The target was a lytic transglycosylase domain-containing protein from Pseudomonadota, or possibly one domain of it: MLKSSMAFKRLARVPLILLLALGGLAKAHADCWASAGERHRIDPLLLLAIAKVESSMNPKAINWNKNGTCDLGLMQINSANFPVLAAQGFDREKLIDACASIEAGAIMLSGFIKKHGYTWTAVGAYNAGSSPSRAAARKAYATKVWNVYREVHMNPEKHRQLLEKWRSMR

The starting binder was a nanobody (VHH): QVQLQESGGGLVQAGGSLRLSCAVSGITIDFYAMYWYRQAPGKQRELVAIIFIFGNTLYADSAKGRFTISRDNTKNTVYLQMDNLKPEDTAVYYCNAFYGYRNYWGQGTQVTVSS

The predicted pose of the binder on its target:
């Protein structure tokens, strides 16, 4: 499964993620989501939803593809993208680091956003690529991400559970 | 600083319509979900509608088919079109943004529906 190269041009706006319950959500781990979202102009909760779908919040996830590549880490970064990411300072060995994976995932998604706009099509392409023949796969993936994204917005307990799972696996 | 300011409330007869506006400053709304809540006297604040990124929406059961949430990103403004209003829609309506893990609320706008 091949994911696109970078398209970073602008800093995304940082959501102030840490004050919803005094002290309860003000954790250093949320800062990586907020920082990546601000840097790339992506909703941090969309990045969180992608991580849930890609790895079940496991920064150590590794999945081997039939074409000899692998998908690595929290955001399941495909190894075909490692040279491009290394040129931007992301060491292969660092991509199992949760925060580096979040940033790399935001870089990859930004490339698809440049091509498809800030849309569910870009989200689908994160997993299925941009080929016209892959439209159904893009929609299926985008639906999975939408279900998580919606639930996190509607249910603070679900949001908290995902962050606790991420924290426990770092 | 993030600020939300509601307008467009007022007194309306049952069956009538109102359009609420929420002018937002301090964030660009197109990258975040935006919410409408309401609070009737003596009741808890309740969700009315959500507009997500990419245009997806959700409505409370009491609002489905009668209310429409929308946004104009060029004006950084969220709207709630309320049609076929009922006396039980009488409440203070609040615009809300969840940004940086903090809720931001407007001051609210009163909607009163006479029978």
């Amino acid at each position: 499964m091949l994911k696109s190269s970078m398209a970073f041009k602008r800093l995304a706006r940082v959501p102030l993620i840490l004050l919803l319950a005094l002290g309860g959500l003000a954790k250093a781990h949320a800062d990586c989501w907020a920082s990546a979202g601000e840097r790339h102009r992506i909703d941090p909760l969309l990045l969180l939803a992608i991580a849930k779908v890609e790895s079940s919040m496991n920064p150590k996830a590794i999945n081997w593809n039939k074409n000899g590549t692998c998908d690595l880490g929290l955001m399941q970064i495909n190894s075909a993208n490692f040279p491009v990411l290394a040129a931007q300072g992301f060491d292969r060995e660092k991509l199992i680091d949760a925060c580096a994976s979040i940033e790399a995932g935001a870089i990859m998604l930004s490339g698809f956003i440049k091509k498809h706009g800030y849309t569910w099509t870009a989200v689908g392409a994160y997993n299925a690529g941009s080929s016209p023949s892959r439209a159904a796969a893009r929609k299926a993936y985008a639906t999975k991400v939408w279900n998580v994204y919606r639930e996190v917005h509607m249910n603070p307990e679900k949001h908290r559970q995902l962050l606790e799972k991420w924290r426990s696996m770092r | 600083q993030v600020q939300l300011q509601e307008s467009g409330g007022g007194l309306v007869q049952a069956g009538g319509s109102l359009r609420l506006s929420c002018a937002v400053s301090g964030i660009t709304i197109d990258f975040y979900a935006m919410y409408w809540y309401r609070q009737a006297p003596g009741k808890q604040r309740e969700l009315v509608a959500i507009i997500f990124i990419f245009g997806n929406t959700l409505y409370a059961d009491s609002a489905k088919g009668r209310f429409t949430i929308s946004r104009d990103n060029t004006k950084n403004t969220v709207y709630l079109q309320m049609d076929n209003l009922k006396p039980e829609d009488t409440a203070v309506y609040y615009c809300n943004a969840f940004y940086g893990y903090r809720n931001y609320w407007g001051q609210g706008t009163q909607v009163t529906v006479s029978s």

The site was largely helical. Binder CDR2 faced target L46, Y118 to W120 and W146 to M154, CDR1 reached target R41 and H153, and CDR3 lay near target L45 and H159. Numbering is sequential along each chain rather than by an antibody scheme. All structures and binding effects were computed, and none was measured.

## Candidate 1

Four binder substitutions came together: F to W at position 31, F to G at 52, F to P at 54 and F to Y at 98. Binder F31 had touched target R41 and Y118, F52 the W146–H153 helix, F54 the patch around W120, and F98 L45 and H159. The predicted loss was large, and the starting design remained the current lead. No reliable binding mode emerged, and no single substitution could be blamed.

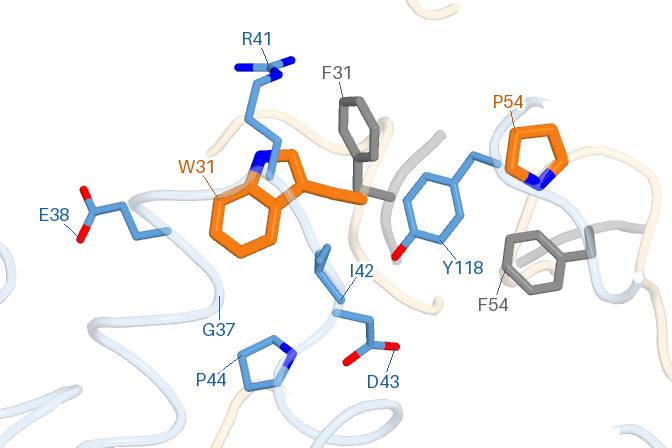
F to W at 31 and F to P at 54, with target R41, D43 and Y118 (old side chains gray, new orange, target residues blue). These views use one predicted model apiece and draw its polar contacts as dashes; the text follows the consensus of the predictions, so the two can differ.

## Candidate 2

F to Q at position 52 removed a CDR2 ring lying against target W146, Y149, R150 and H153. The modelled interface deteriorated. The binder moved, and Q52 reached only target Y149 and H153, probably because glutamine covers too little of this helix.

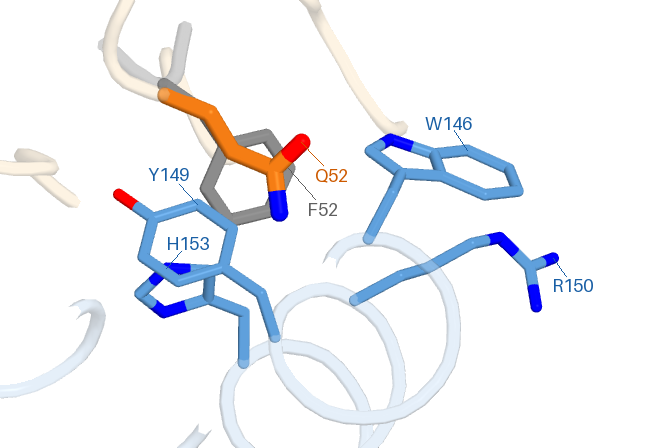
F to Q at 52, with target W146, Y149, R150 and H153.

## Candidate 3

F to Q at position 54 replaced the CDR2 ring contacting target L46, Y118, T119, W120 and V123. This was predicted to weaken binding greatly. The binder could not be placed reliably, suggesting that this mostly nonpolar patch accommodates a polar amide poorly.

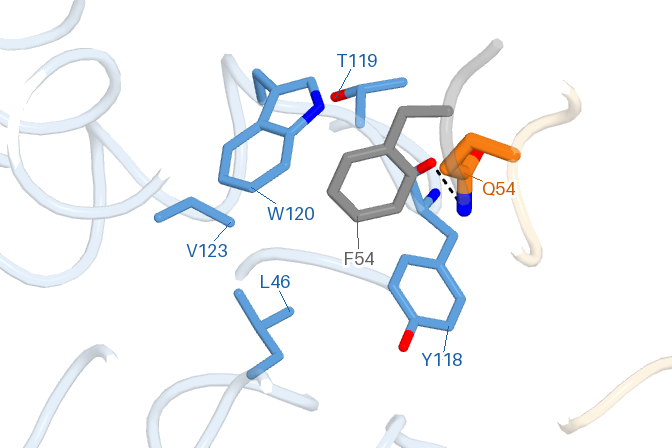
F to Q at 54, with target L46, Y118, W120 and V123.

## Candidate 4

F to L at position 54, on the same patch, accompanied Y to R at 99, a CDR3 position without steady contact. The modelled interface improved, making this the current lead. In a shifted orientation, binder L54 retained target Y118, T119 and W120, while binder R99 and R102 formed salt bridges with target E38. Charge pairing plausibly helped, although neither substitution was tested alone.

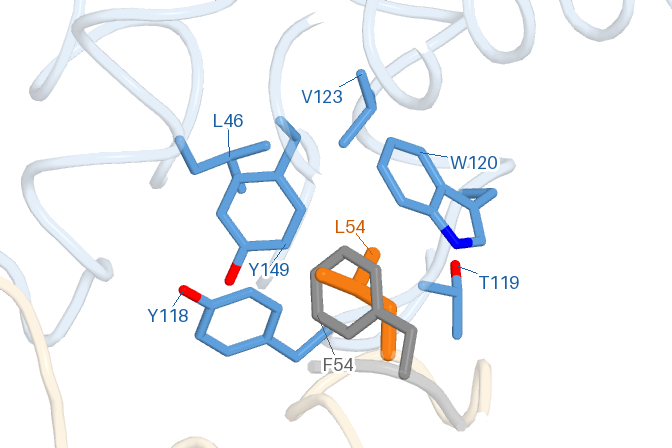
F to L at 54, with target Y118, T119 and W120.

## Candidate 5

CDR2 received I to A at position 53 and L to E at 58. Binder I53 had touched target D43 and Y118, and L58 target W146 and M154. A predicted gain followed, and both were carried forward. Binder A53 kept target Y118, while E58 stayed against target M154 and formed a salt bridge with R150. That pairing may explain the gain, though the smaller residue at 53 could have contributed.

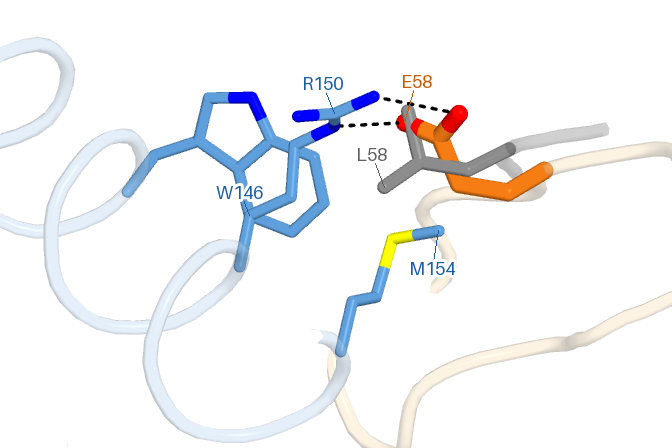
L to E at 58, with target W146, R150 and M154.

## Candidate 6

The substitutions were F to I at position 31, A to V at 53, F to L at 98 and N to S at 103. Binder F31 had touched target R41 and Y118, A53 Y118, and F98 R10, L45 and H153; N103 had no steady partner. Predicted binding was essentially unchanged, so the current lead stayed. Binder I31 met target E38, R41 and I42, V53 added D43, and L98 kept only L45. CDR1 gains may have offset CDR3 losses as the binder moved.

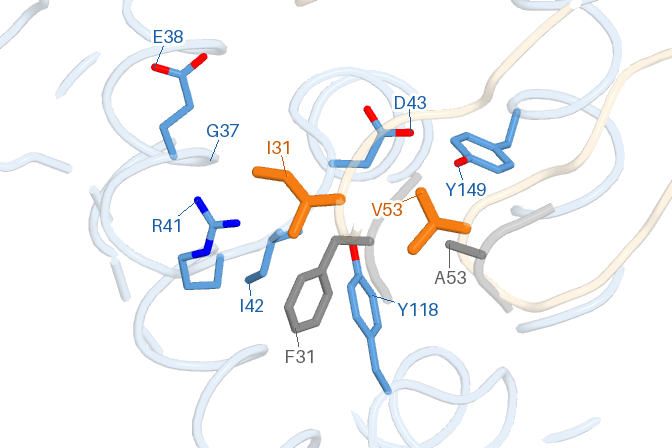
F to I at 31 and A to V at 53, with target E38, R41, I42, D43 and Y118.

## Candidate 7

F to Q at position 52 was paired with G to H at 100. Binder F52 had rested on target W146, Y149, H153 and M154, and the G100 backbone had hydrogen-bonded to target D43. The modelled interface deteriorated sharply, leaving no dependable placement. Glutamine had already been unfavorable alone, and histidine may also have crowded the CDR3 backbone.

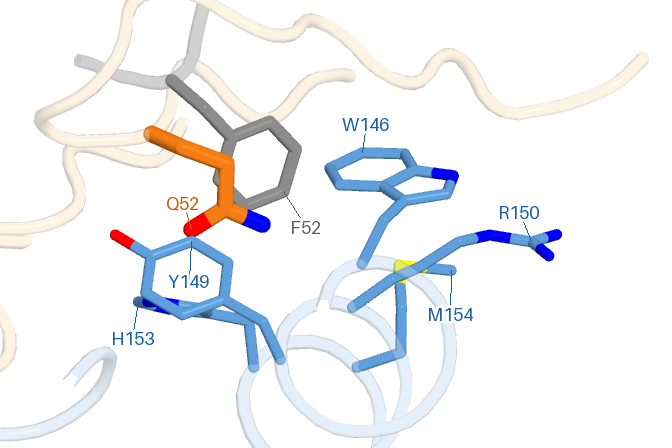
F to Q at 52, with target W146, Y149, H153 and M154.

## Candidate 8

Y to V at position 35 removed a CDR1 side chain hydrogen-bonded to target R10 and H153. The result was a predicted loss. Binder V35 made no steady contact and the binder shifted, presumably because valine has neither the reach nor the hydroxyl of tyrosine.

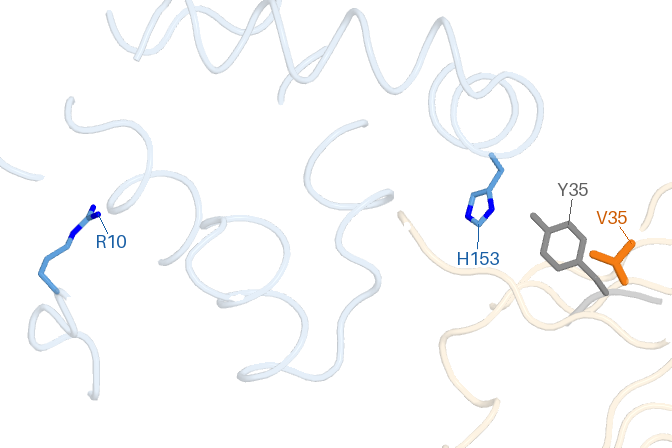
Y to V at 35, with target R10 and H153.

## Candidate 9

This candidate combined I to D at position 50, L to H at 54, F to E at 98 and G to L at 100. These binder residues had contacted, respectively, target M154; Y118 to W120; R10, L45 and H153; and D43. The set was predicted to weaken binding severely. No credible complex emerged. Replacing nonpolar contacts with polar or charged groups was a plausible cause, but the effects could not be separated.

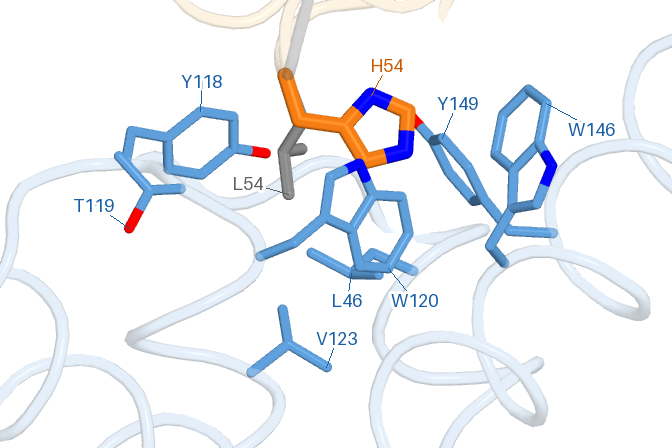
L to H at 54, overlaid on the earlier design's pose, with target Y118, T119 and W120.

## Candidate 10

F to R at position 52, on the target W146–M154 helix, came with R to N at 99, which had been salt-bridged to target E38. The modelled interface held about level, and neither was retained. Binder R52 covered target W146, Y149, R150 and H153, despite the like charge of R150, while N99 touched only target P44. Arginine's long, flat-ended side chain may partly mimic a ring, and new CDR1 bonds to target R41 may have compensated for the lost bridge.

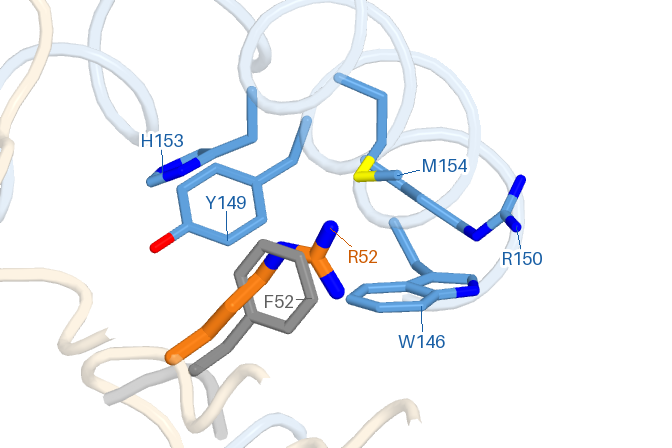
F to R at 52, with target W146, Y149, R150 and H153.

## Candidate 11

F to L at position 98 shrank a CDR3 residue touching target R10, L45 and H153. It was predicted to strengthen binding and became part of the current lead. Binder L98 only grazed target L45, but after a shift, binder D30 formed a salt bridge with target R41, and binder F31 reached target E38 and I42. The smaller side chain probably let CDR1 settle more closely.

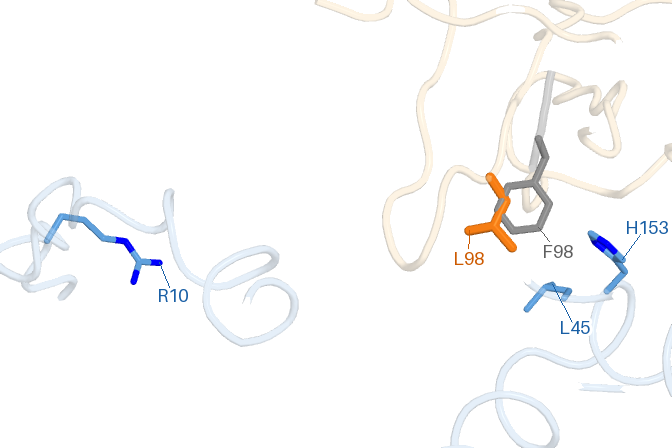
F to L at 98, with target R10, L45 and H153.

## Candidate 12

N to E at position 56 accompanied N to S at 103. Binder N56 had touched target W120 and W146, hydrogen-bonding to the former; N103 lacked a steady contact. There was no clear predicted change, and the current lead stood. Binder E56 preserved those interactions, consistent with either side chain accepting a hydrogen bond from tryptophan, while S103 remained unengaged.

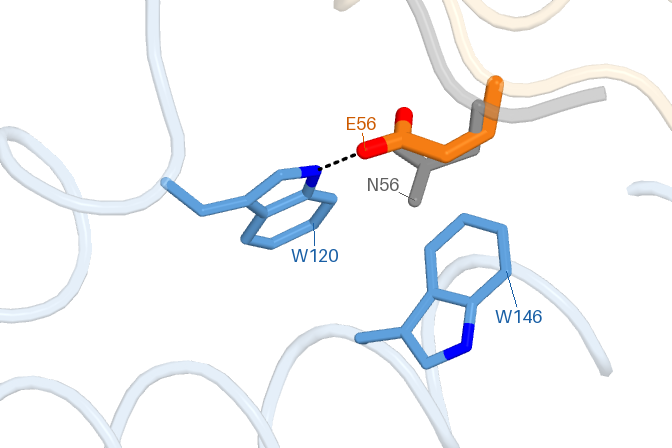
N to E at 56, with target W120 and W146.

## Candidate 13

A to H at position 33 enlarged a CDR1 residue lying against target H153. A large predicted loss resulted. Binder H33 hydrogen-bonded to target D43 and Y149, but the binder moved, and its D30 and F31 lost their hold on target R41. The added bulk apparently cost more than the new bonds returned.

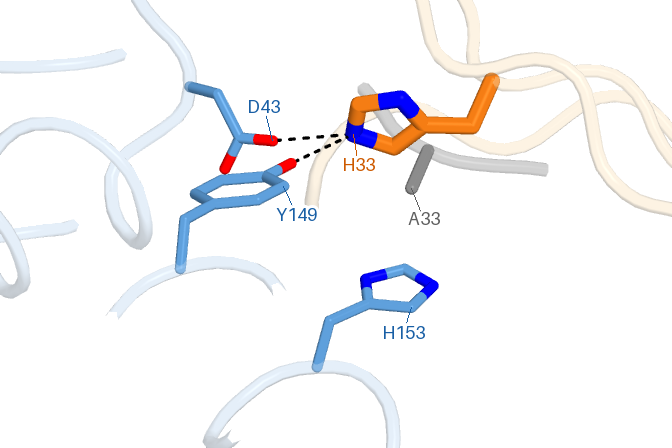
A to H at 33, with target D43, Y149 and H153.

## Candidate 14

A to K at position 33, beside target H153, was combined with L to F at 54, against target Y118 to W120. The modelled interface deteriorated. Binder K33 formed a salt bridge with target D43, and F54 regained target L46 and V123. However, CDR1 lost contacts, and binder R99 approached the like-charged target R41. Crowding at 33 would fit the histidine result, though the reversion at 54 may share responsibility.

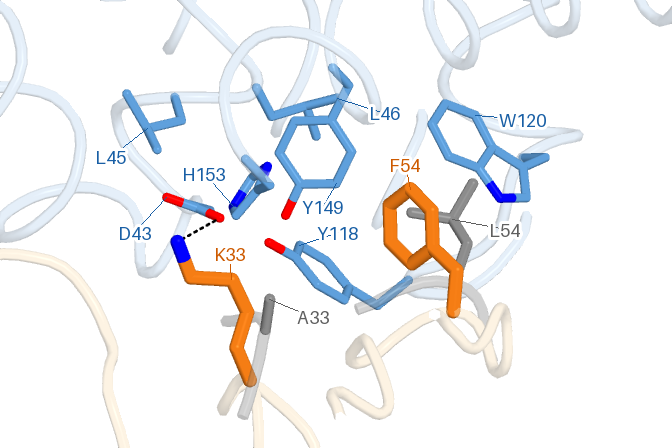
A to K at 33 and L to F at 54, with target D43, L46, W120 and H153.

## Candidate 15

The substitutions were D to S at position 30, F to T at 31, N to E at 56 and Y to S at 101. Binder D30 had paired with target R41; F31 had touched target E38, R41 to D43 and Y118; N56 had bonded to target W120; and Y101 had contacted target A30, H159 and L163. Together they gave a predicted gain and became the current lead. Binder T31 kept a backbone hydrogen bond to target D43 and added one to Y118. Binder E56 held target W120, while S30 and S101 made only glancing contact. Smaller side chains may have eased the fit, but the contacts did not clearly explain the gain.

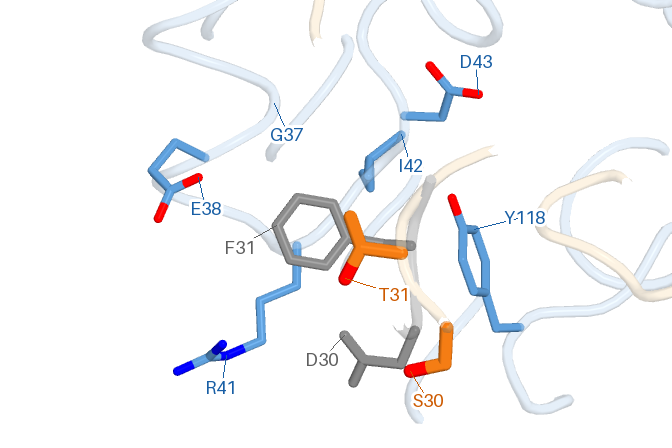
F to T at 31 and D to S at 30, with target R41, I42, D43 and Y118.

## Final design and target preferences

Candidate 15 was the best overall, with a confidently modelled interface and a large predicted gain over the start: QVQLQESGGGLVQAGGSLRLSCAVSGITISTYAMYWYRQAPGKQRELVAIIFALGETEYADSAKGRFTISRDNTKNTVYLQMDNLKPEDTAVYYCNALRGSRNYWGQGTQVTVSS

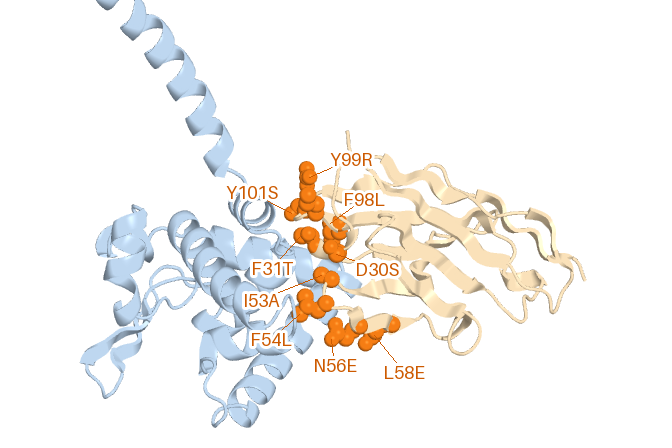
The final complex, with the target pale blue, the binder pale orange and side chains that differ from the start as orange spheres.

The predictions favored a nonpolar CDR2 core: a broad side chain such as binder F52 across the target W146–M154 helix, and binder L54 against target Y118 to W120. Polar contacts surrounded it, with binder Y35 bonding to target H153, an acceptor at binder 56 facing target W120, and the binder T31 backbone meeting target D43 and Y118. Binder E58 and R99 complemented target R150 and E38, although each arrived with another substitution.

The models also favored alanine at binder 33 and leucine over phenylalanine at 98, and accommodated small residues at 30, 53 and 101. They argued against glutamine at 52 or 54, valine at 35, and bulk at 33, even when that bulk brought new polar bonds.